A nanobody against the helical face of EngB

A tryptophan, set on a helix among glutamine, methionine and alanine side chains, marked the site examined on the probable GTP-binding protein EngB from bacteria. The binder was a nanobody, numbered here sequentially along its chain. All structures and binding effects below were computed, and however plausible, none was measured.

Target sequence: MRITRVEYVISAASPRQFPREGLPEIAFVGRSNVGKSSLLNSLAQRKNLAKVSQTPGKTRLINFFRINNHCFFVDLPGYGFARVPKSVKEHWSKLLDHYLRNRKELVGVVQLVDLRHPPSAEDCQMFAWLQNYGIPVFVVGTKADKLPRGRRREQEKQVAEVLGLPPGVPLVSHSAKTGEGREELLRLLEKWVLQASS

Starting nanobody: QVQLQESGGGLVQPGGSLRLSCAASGRSISYSTVSWFRQAPGKEREFVAVAFFLFDRTFYADSVQGRFTVSRDDAKNTVYLQMNSLKPEDTAVYYCAIGRYGGSPNGYAYWGQGTQVTVSS

This is the structural model for those sequences.
């Protein structure tokens, strides 16, 4: 996939605000501060995607970015709700559940985990939760440049084991700093978009 | 060591109710994916419910949706399965399971020994 056009479309707080364009959607989810905004900026080669998703009041919304007029990148709110009100967590959970359960345009979910550490309990529950919707999922290990090369494969195996990653589900190591994994990711995402368009 | 003990099974008439308990030790249920499964004689073990307590979400098999409810008591480190409007088809040994790392129980789970539920007139 070569990304030449990226447009912010909407930040949705409710299902009524979801775009009605019928384009395939690829959703991105991860714990807050996992590097999701940096990944989206790296894939799109744009700085302004991070500004939208980090704007006050929009960090808890679903952000839609149209890509090449062919698909959406959908920026889901980060999980990991330390120090947020219970009502905010409940709204987040309901909005996310509705999107994953009912959105026909959704063709796949990319879950981000920090490659430097074993997946958290939240990461493991999120992965298990995603498996209940029957949607294609693969995992990106972020911040790969922060690991010594000799430890890369060991950490990848640990992440896969702790998540309970099924055989054939990809784990891609990525660094927004070095560009590692960007081309492989774009190839995987293109396959989902093409399969949905056939 | 993670250990699970189910209780609360028994004989009940059709339309009746039971509440199963899954008492856990060696791990907090608050940070776990907790699943309920059941196995009828001569059949494979089937999914009943799963709770993702960090996200306050629960999924149910279609056959029990609206009749069964998962809840918890964090102080007792115990998960409950409230079973209402019971049918003879609900007769099975019921198991709880916790994923080894807090995620899915597939291949890496701790299991209880089960509790028998029998629904008959």
């Amino acid at each position: 996939m070569r990304i030449t056009r990226v447009e912010y479309v909407i930040s949705a707080a409710s299902p009524r605000q979801f775009p009605r364009e019928g384009l395939p959607e690829i959703a991105f989810v991860g714990r807050s501060n996992v590097g999701k905004s940096s990944l989206l900026n790296s894939l799109a080669q744009r700085k302004n995607l991070a500004k939208v998703s980090q704007t006050p009041g929009k960090t808890r919304l679903i952000n839609f970015f149209r890509i090449n007029n062919h698909c959406f990148f959908v920026d889901l709110p980060g999980y990991g709700f330390a120090r947020v009100p219970k009502s905010v967590k409940e709204h987040w959970s309901k909005l996310l559940d509705h999107y994953l359960r009912n959105r026909k345009e959704l063709v796949g979910v990319v879950q981000l985990v920090d490659l430097r550490h074993p997946p958290s309990a939240e990461d493991c529950q999120m992965f298990a939760w995603l498996q209940n919707y029957g949607i294609p999922v693969f995992v990106v290990g972020t911040k790969a440049d922060k690991l010594p090369r000799g430890r890369r494969r060991e950490q990848e195996k640990q992440v896969a084991e702790v998540l309970g990653l099924p055989p054939g589900v990809p784990l891609v190591s990525h660094s927004a700093k070095t560009g590692e994994g960007r081309e492989e990711l774009l190839r995987l995402l293109e396959k989902w978009v093409l399969q949905a368009s056939s | 060591q993670v250990q699970l003990q189910e209780s609360g099974g028994g004989l009940v008439q059709p339309g009746g109710s039971l509440r199963l308990s899954c008492a856990a030790s060696g791990r907090s249920i608050s940070y776990s994916t907790v699943s309920w499964f059941r196995q009828a004689p001569g059949k494979e073990r089937e999914f009943v419910a799963v709770a993702f307590f960090l996200f306050d979400r629960t999924f149910y098999a279609d056959s029990v949706q609206g009749r069964f409810t998962v809840s918890r008591d964090d102080a007792k480190n115990t998960v409950y399965l409230q079973m209402n409007s019971l049918k003879p088809e609900d007769t099975a040994v019921y198991y709880c399971a916790i994923g080894r790392y807090g995620g899915s129980p597939n291949g890496y789970a701790y299991w209880g020994q089960g509790t028998q539920v029998t629904v008959s007139s």

At the start, the binder's CDR2 loop lay across the target's Trp129, while backbone groups of CDR1 and CDR2 hydrogen-bonded to the target's Gln125. Each design was made from the best one so far, called the baseline. Edits always refer to the binder, and the residues they contact belong to the target.

1. F55L, G103V and G107Q were combined. In CDR2, Phe55 sat among Tyr79, Phe81, Trp92, Met126 and Trp129; in CDR3, Gly103 grazed Cys124, Gln125 and Ala128, and Gly107 had no lasting contact. Here the edits sharply lowered predicted binding. No reliable complex emerged, and the loss could not be assigned to any one edit.

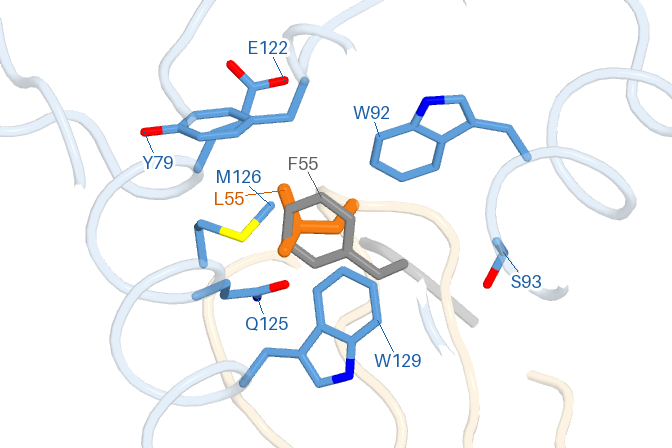
F55L near the target's Tyr79, Trp92 and Trp129, with the old side chain gray, the new one orange and target residues blue. Each close-up shows one of several predicted models, with close polar atoms joined by dashes; the discussion ignores those that don't recur across predictions.

2. L54R replaced a CDR2 leucine resting against Ala121, Glu122 and Gln125, and G102T a CDR3 glycine brushing Cys124 and Gln125. The pair seemed strongly unfavorable to predicted binding. The binder's placement became uncertain; a long charged residue may have fitted poorly, or the glycine's flexibility may have been missed.

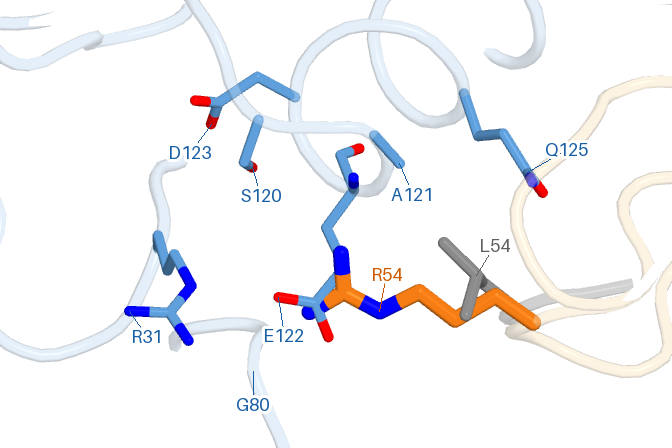
L54R, laid onto the earlier pose, near the target's Ala121, Glu122 and Gln125.

3. T33I altered a CDR1 threonine that only skimmed Gln125. Carrying it, the binder was essentially unchanged in predicted binding. Isoleucine settled against Gln125 and Ala128, but hydrogen bonds from the binder's Tyr31 and Arg57 disappeared, perhaps cancelling the gain. The edit was not kept.

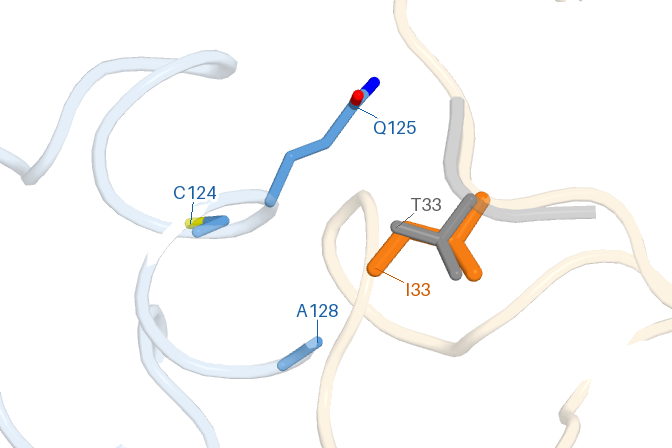
T33I beside the target's Cys124, Gln125 and Ala128.

4. R57A was paired with S104F. Arg57 in CDR2 formed a salt bridge with Glu90, bonded to the Ser93 backbone and lay along Lys94, Asp97 and Trp129; Ser104 in CDR3 grazed Ala128. Here computed binding fell steeply. No dependable pose remained, plausibly because alanine lacked arginine's reach and charge, although the bulky phenylalanine could also have interfered.

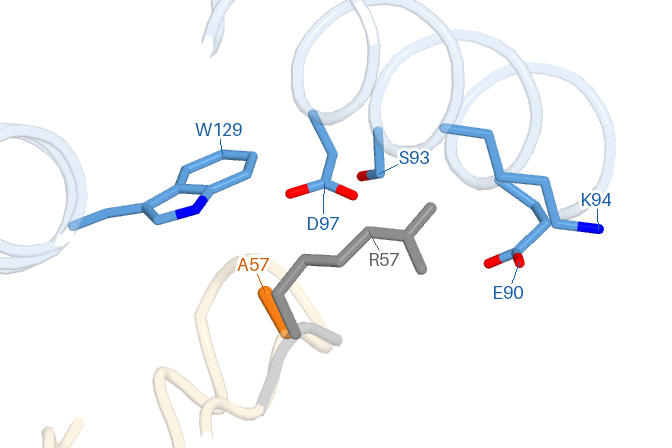
R57A, laid onto the earlier pose, near the target's Glu90, Asp97 and Trp129.

5. Y31E changed a CDR1 residue that engaged Gln125 through a backbone hydrogen bond. The edit appeared favorable to predicted binding, and this design became the baseline. Glutamate kept the same bond and added no evident interaction, so the contacts did not explain the gain.

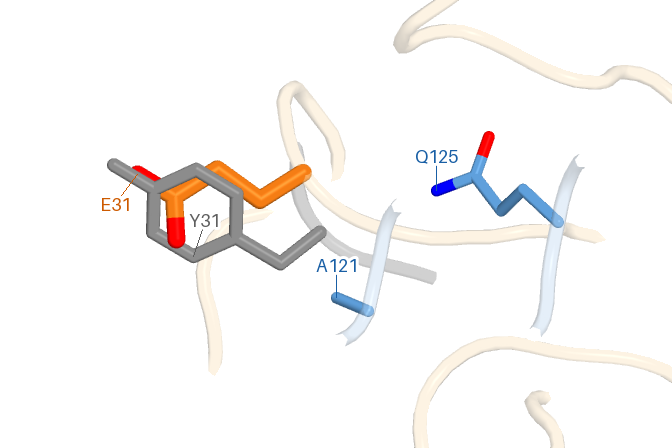
Y31E near the target's Ala121 and Gln125.

6. F53S and F55Y came together in CDR2. Phe53 now only brushed Gln125, whereas Phe55 filled the pocket lined by Tyr79, Trp92, Met126 and Trp129. With both edits, the binder was severely impaired in modelled binding. It had no trustworthy placement, possibly owing to a hydroxyl in the pocket or to lost support for the loop.

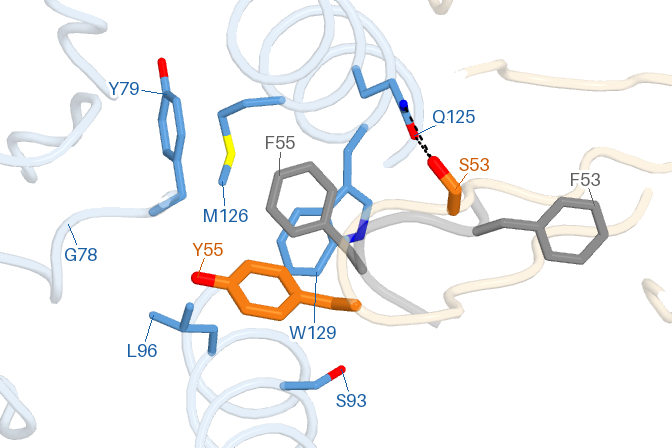
F55Y and F53S, with the target's Tyr79, Met126 and Trp129.

7. F52I exchanged the CDR2 ring covering Ala128, Trp129 and Asn132, while S104A trimmed the serine near Ala128. Here the edits greatly reduced predicted binding. The pose was unresolved. Isoleucine branches close to the backbone and may have suited position 52 poorly, but its effect was not isolated.

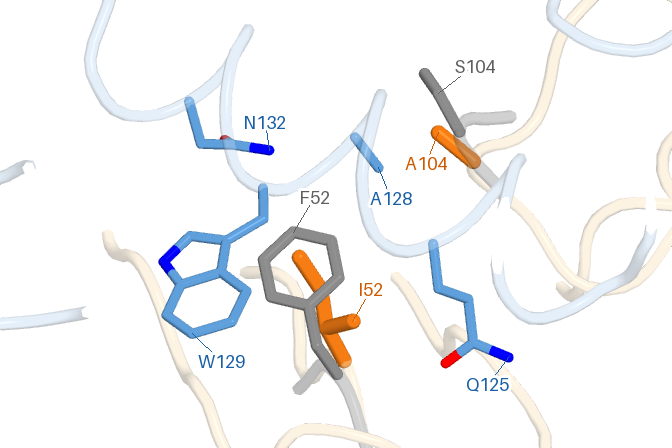
F52I and S104A, with the target's Ala128, Trp129 and Asn132.

8. F55Y was tested alone, adding a hydroxyl to the ring between Tyr79, Trp92, Met126 and Trp129. It proved highly unfavorable to computed binding. No convincing complex formed, suggesting that this largely nonpolar pocket accommodated the longer, polar tip poorly. The edit was enough by itself to account for the loss in design 6.

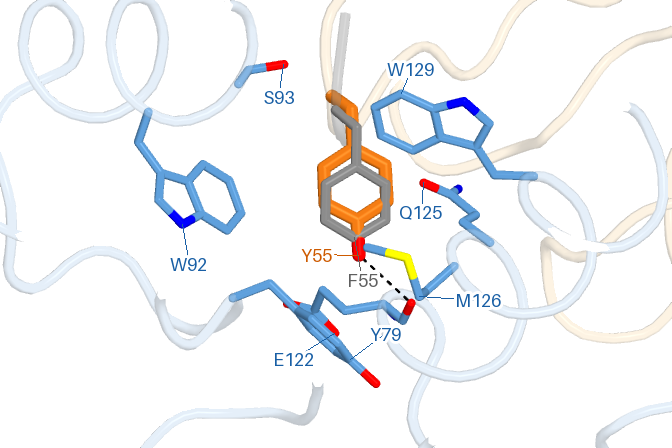
F55Y among the target's Tyr79, Trp92, Met126 and Trp129.

9. S32I, G102L and G103L added nonpolar bulk. Ser32 in CDR1 made a backbone hydrogen bond to Gln125, and both glycines lightly touched the helix around Cys124. Carrying these edits, the binder was impaired in predicted binding. Ile32 kept the bond and Leu103 reached Asn132, but Leu102 found no stable partner. The binder's Tyr101 moved from Val162 to Gly164 and Leu165, and its Glu31 lost the bond to Gln125, suggesting a costly loop rearrangement.

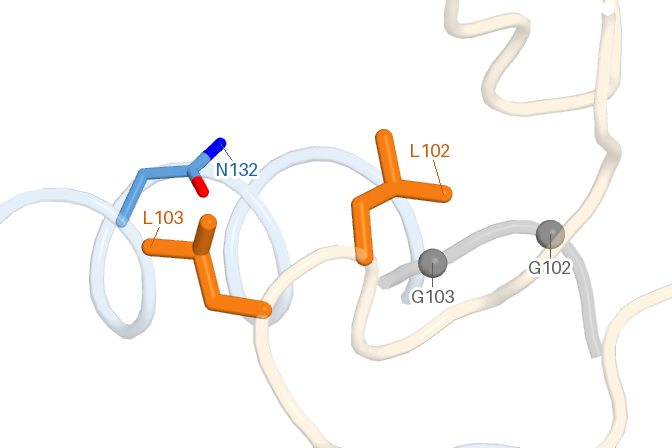
G103L and G102L near the target's Asn132, with the old binder laid onto the new pose.

10. S32T accompanied F55Y, altering the serine bonded to Gln125 and the phenylalanine in the Trp92 pocket. Here predicted binding dropped heavily. Thr32 retained its bond, while Tyr55 occupied the pocket and even hydrogen-bonded to the Glu122 backbone. These contacts did not explain the loss, though a cost of burying the hydroxyl would fit every tyrosine design.

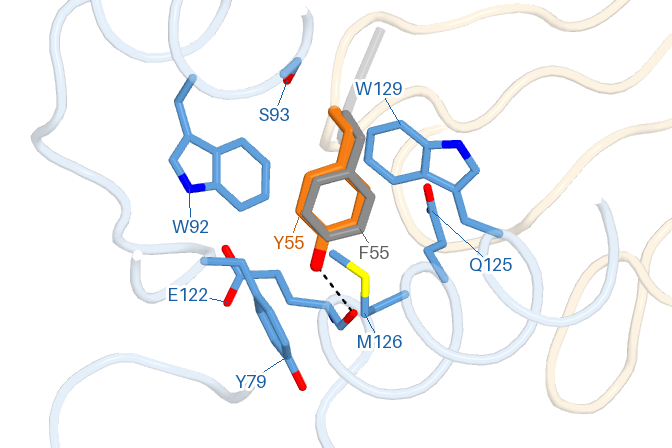
F55Y with the target's Trp92, Glu122 and Trp129.

11. L54G removed the side chain lying against Ala121, Glu122 and Gln125, at a position whose backbone bonded to Lys89 and Gln125. The edit seemed very unfavorable to modelled binding. The binder could not be placed reliably, probably because glycine both surrendered the packing and loosened the loop.

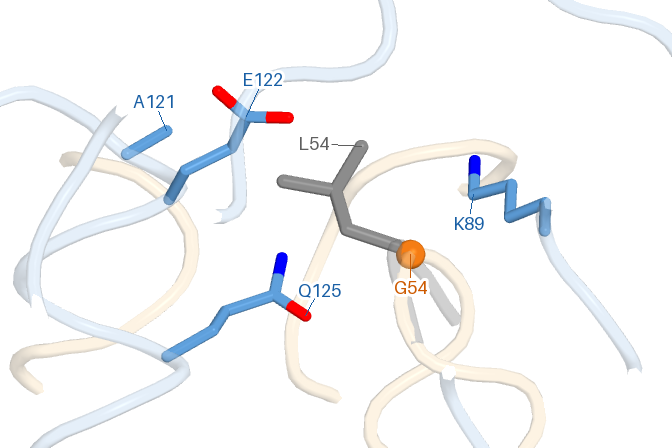
L54G, laid onto the earlier pose, near the target's Lys89, Ala121, Glu122 and Gln125.

12. L54T put a short polar residue in place of the same leucine beside Ala121, Glu122 and Gln125. Bearing it, the binder was far weaker in predicted binding. Again no pose was secure. Together with the glycine and arginine results, this suggested a need for leucine's nonpolar reach.

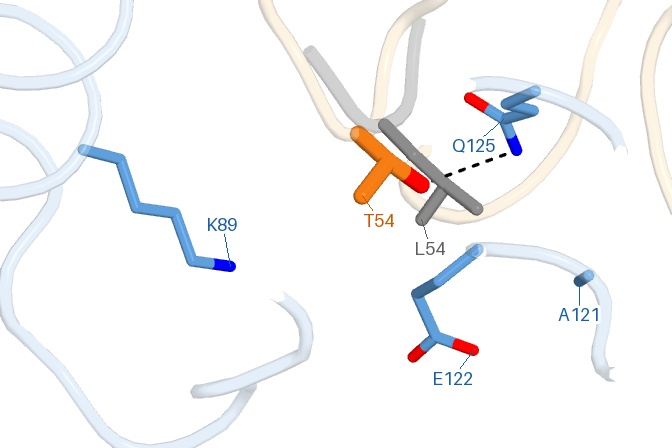
L54T near the target's Lys89, Ala121, Glu122 and Gln125.

13. F52G deleted the ring over Ala128, Trp129 and Asn132. Here the edit cut computed binding drastically. No credible complex was obtained, presumably because glycine left this part of the helix uncovered and CDR2 more mobile.

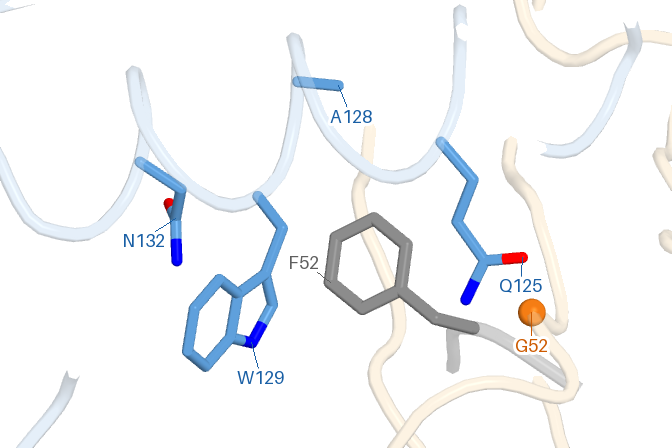
F52G near the target's Ala128, Trp129 and Asn132.

14. T33I was joined by F52L. Thr33 now rested against Gln125, and Phe52 against Ala128, Trp129 and Asn132. The combination appeared favorable to predicted binding and became the baseline, retaining Y31E. The pose shifted: Ile33 met Cys124 and Gln125, and Leu52 met Gln125, Ala128 and Trp129. The binder's Arg57 gained a hydrogen bond to Ser93, while Glu31 and Leu54 lost backbone bonds to Gln125 and Lys89, respectively. Leucine, branching farther out than isoleucine, may have fitted the helix well, but F52L was never tested alone.

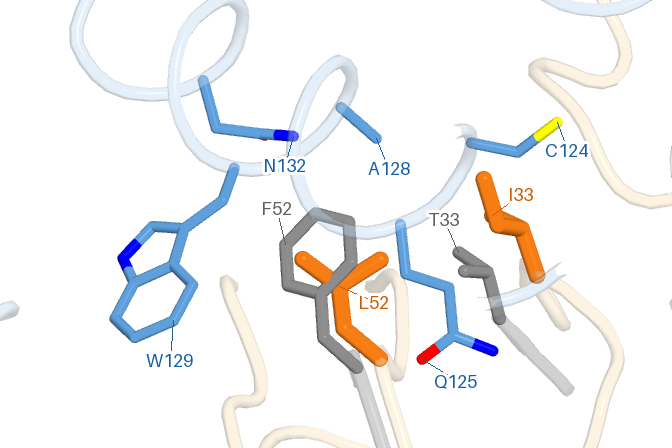
F52L and T33I beside the target's Cys124, Gln125, Ala128 and Trp129.

15. F59E, Y101V and G102F were combined. Phe59 in CDR2 lay against Trp129, Asn132 and Tyr133; in CDR3, Tyr101 touched Val162 and Gly102 had no steady partner. So edited, the binder was greatly impaired in predicted binding. Glu59 formed a salt bridge with the target's Arg101 but sat near the like-charged Asp97. Val101 merely grazed Gly164, and Phe102 reached Asn132. Lost aromatic packing and charge repulsion probably outweighed the new contacts.

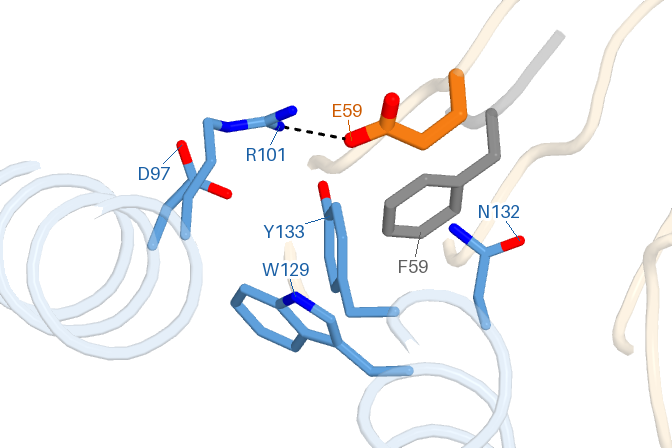
F59E near the target's Asp97, Arg101, Trp129 and Tyr133.

16. F55L was tested alone, replacing the ring among Tyr79, Trp92, Met126 and Trp129. Here the edit held predicted binding about steady, and it was not adopted. Leucine preserved the pocket contacts and the backbone bond to Ser93, while the binder's Leu54 and Asp56 gained backbone bonds to Lys89 and Ser93, respectively. Aromaticity thus seemed dispensable, and the loss in design 1 may have reflected its glycine edits or its different baseline.

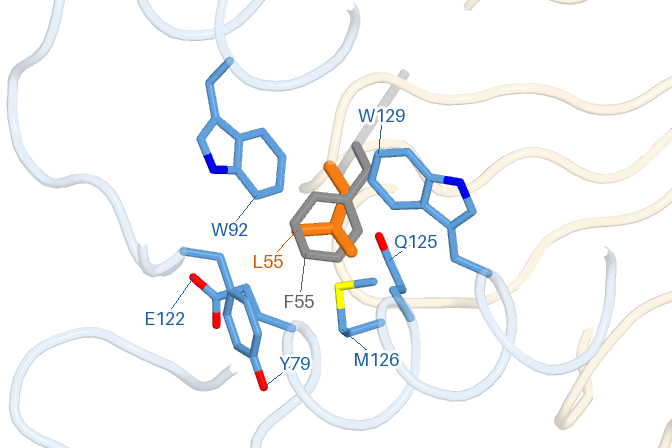
F55L among the target's Tyr79, Trp92, Met126 and Trp129.

17. F55N, R57N and F59E altered the pocket phenylalanine, the arginine now salt-bridged to Asp97, and the ring against Trp129, Asn132 and Tyr133. The set seemed deeply unfavorable to computed binding. No reliable pose survived, probably because nonpolar cover of Trp129 and the positive charge were removed together.

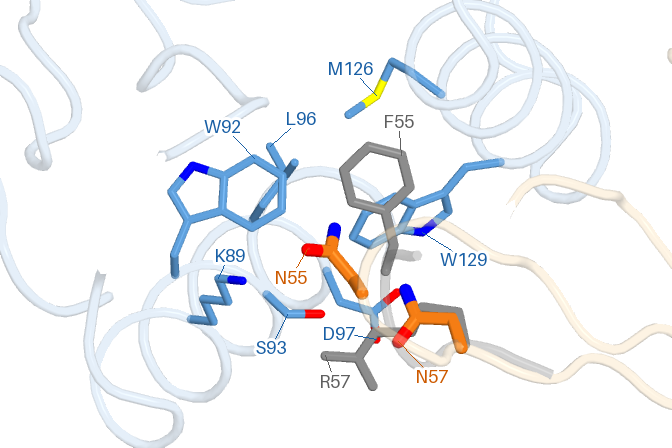
F55N and R57N, laid onto the earlier pose, near the target's Trp92, Asp97 and Trp129.

18. S32N, F55L and R57K were combined. Ser32 bonded through its backbone to Gln125, Phe55 filled the pocket, and Arg57 engaged Ser93, Asp97 and Trp129. Carrying these edits, the binder was improved in predicted binding, and they were kept. Asn32 only skimmed Gln125, while Leu55 held the pocket, with the neighboring backbone bonds seen in design 16. Lys57 gave up the bonds to Ser93, retained the Asp97 salt bridge and Trp129 contact, and hydrogen-bonded to Tyr133. Since F55L alone had been neutral, the gain probably involved the other edits.

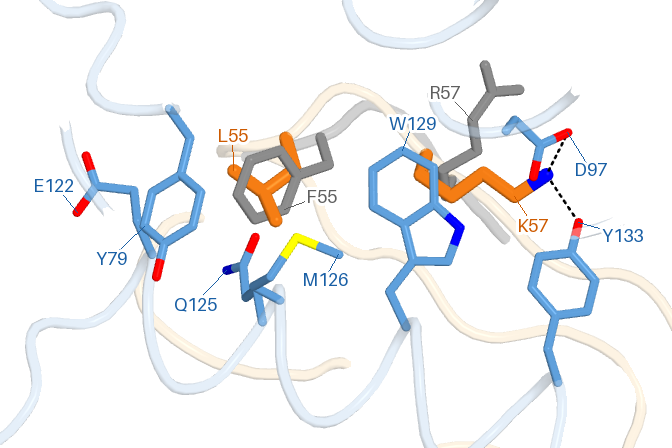
F55L and R57K with the target's Tyr79, Asp97, Trp129 and Tyr133.

Design 18 was the best overall. It carried Y31E, S32N, T33I, F52L, F55L and R57K, and was predicted to bind far better than the starting nanobody, with a confidently modelled interface.

Final nanobody: QVQLQESGGGLVQPGGSLRLSCAASGRSISENIVSWFRQAPGKEREFVAVALFLLDKTFYADSVQGRFTVSRDDAKNTVYLQMNSLKPEDTAVYYCAIGRYGGSPNGYAYWGQGTQVTVSS

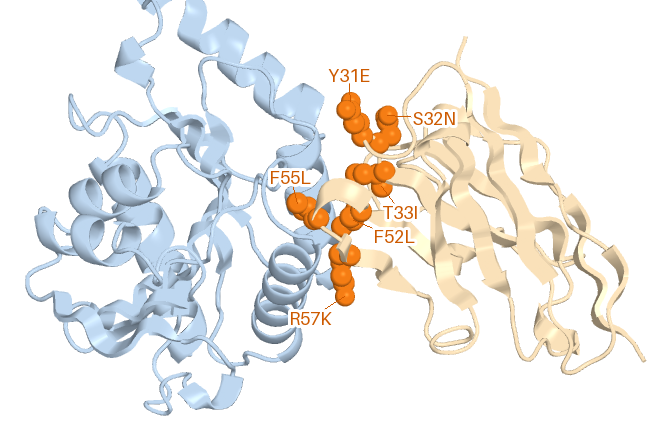
The final complex, with the target pale blue, the binder pale orange and side chains differing from the start as orange spheres.

The predictions favored an interface carried by CDR2, with nonpolar side chains around the target's Trp129 and backbone hydrogen bonds to its Gln125, Ser93 and Lys89. On the binder, they favored leucine or phenylalanine in the pocket at 55, leucine at 54, and leucine at 52 paired with isoleucine at 33. The better designs also kept a long, positive side chain at 57, latterly facing the target's Asp97, and phenylalanine at 59, though neither position was varied alone. Glutamate was preferred to tyrosine at 31, for reasons that remained unclear.

The predictions argued against tyrosine at 55, glycine at 52, and glycine or threonine at 54. Less conclusively, since these edits came only in combinations, they discouraged shortening residue 57, placing an acid at 59, and enlarging the CDR3 glycines.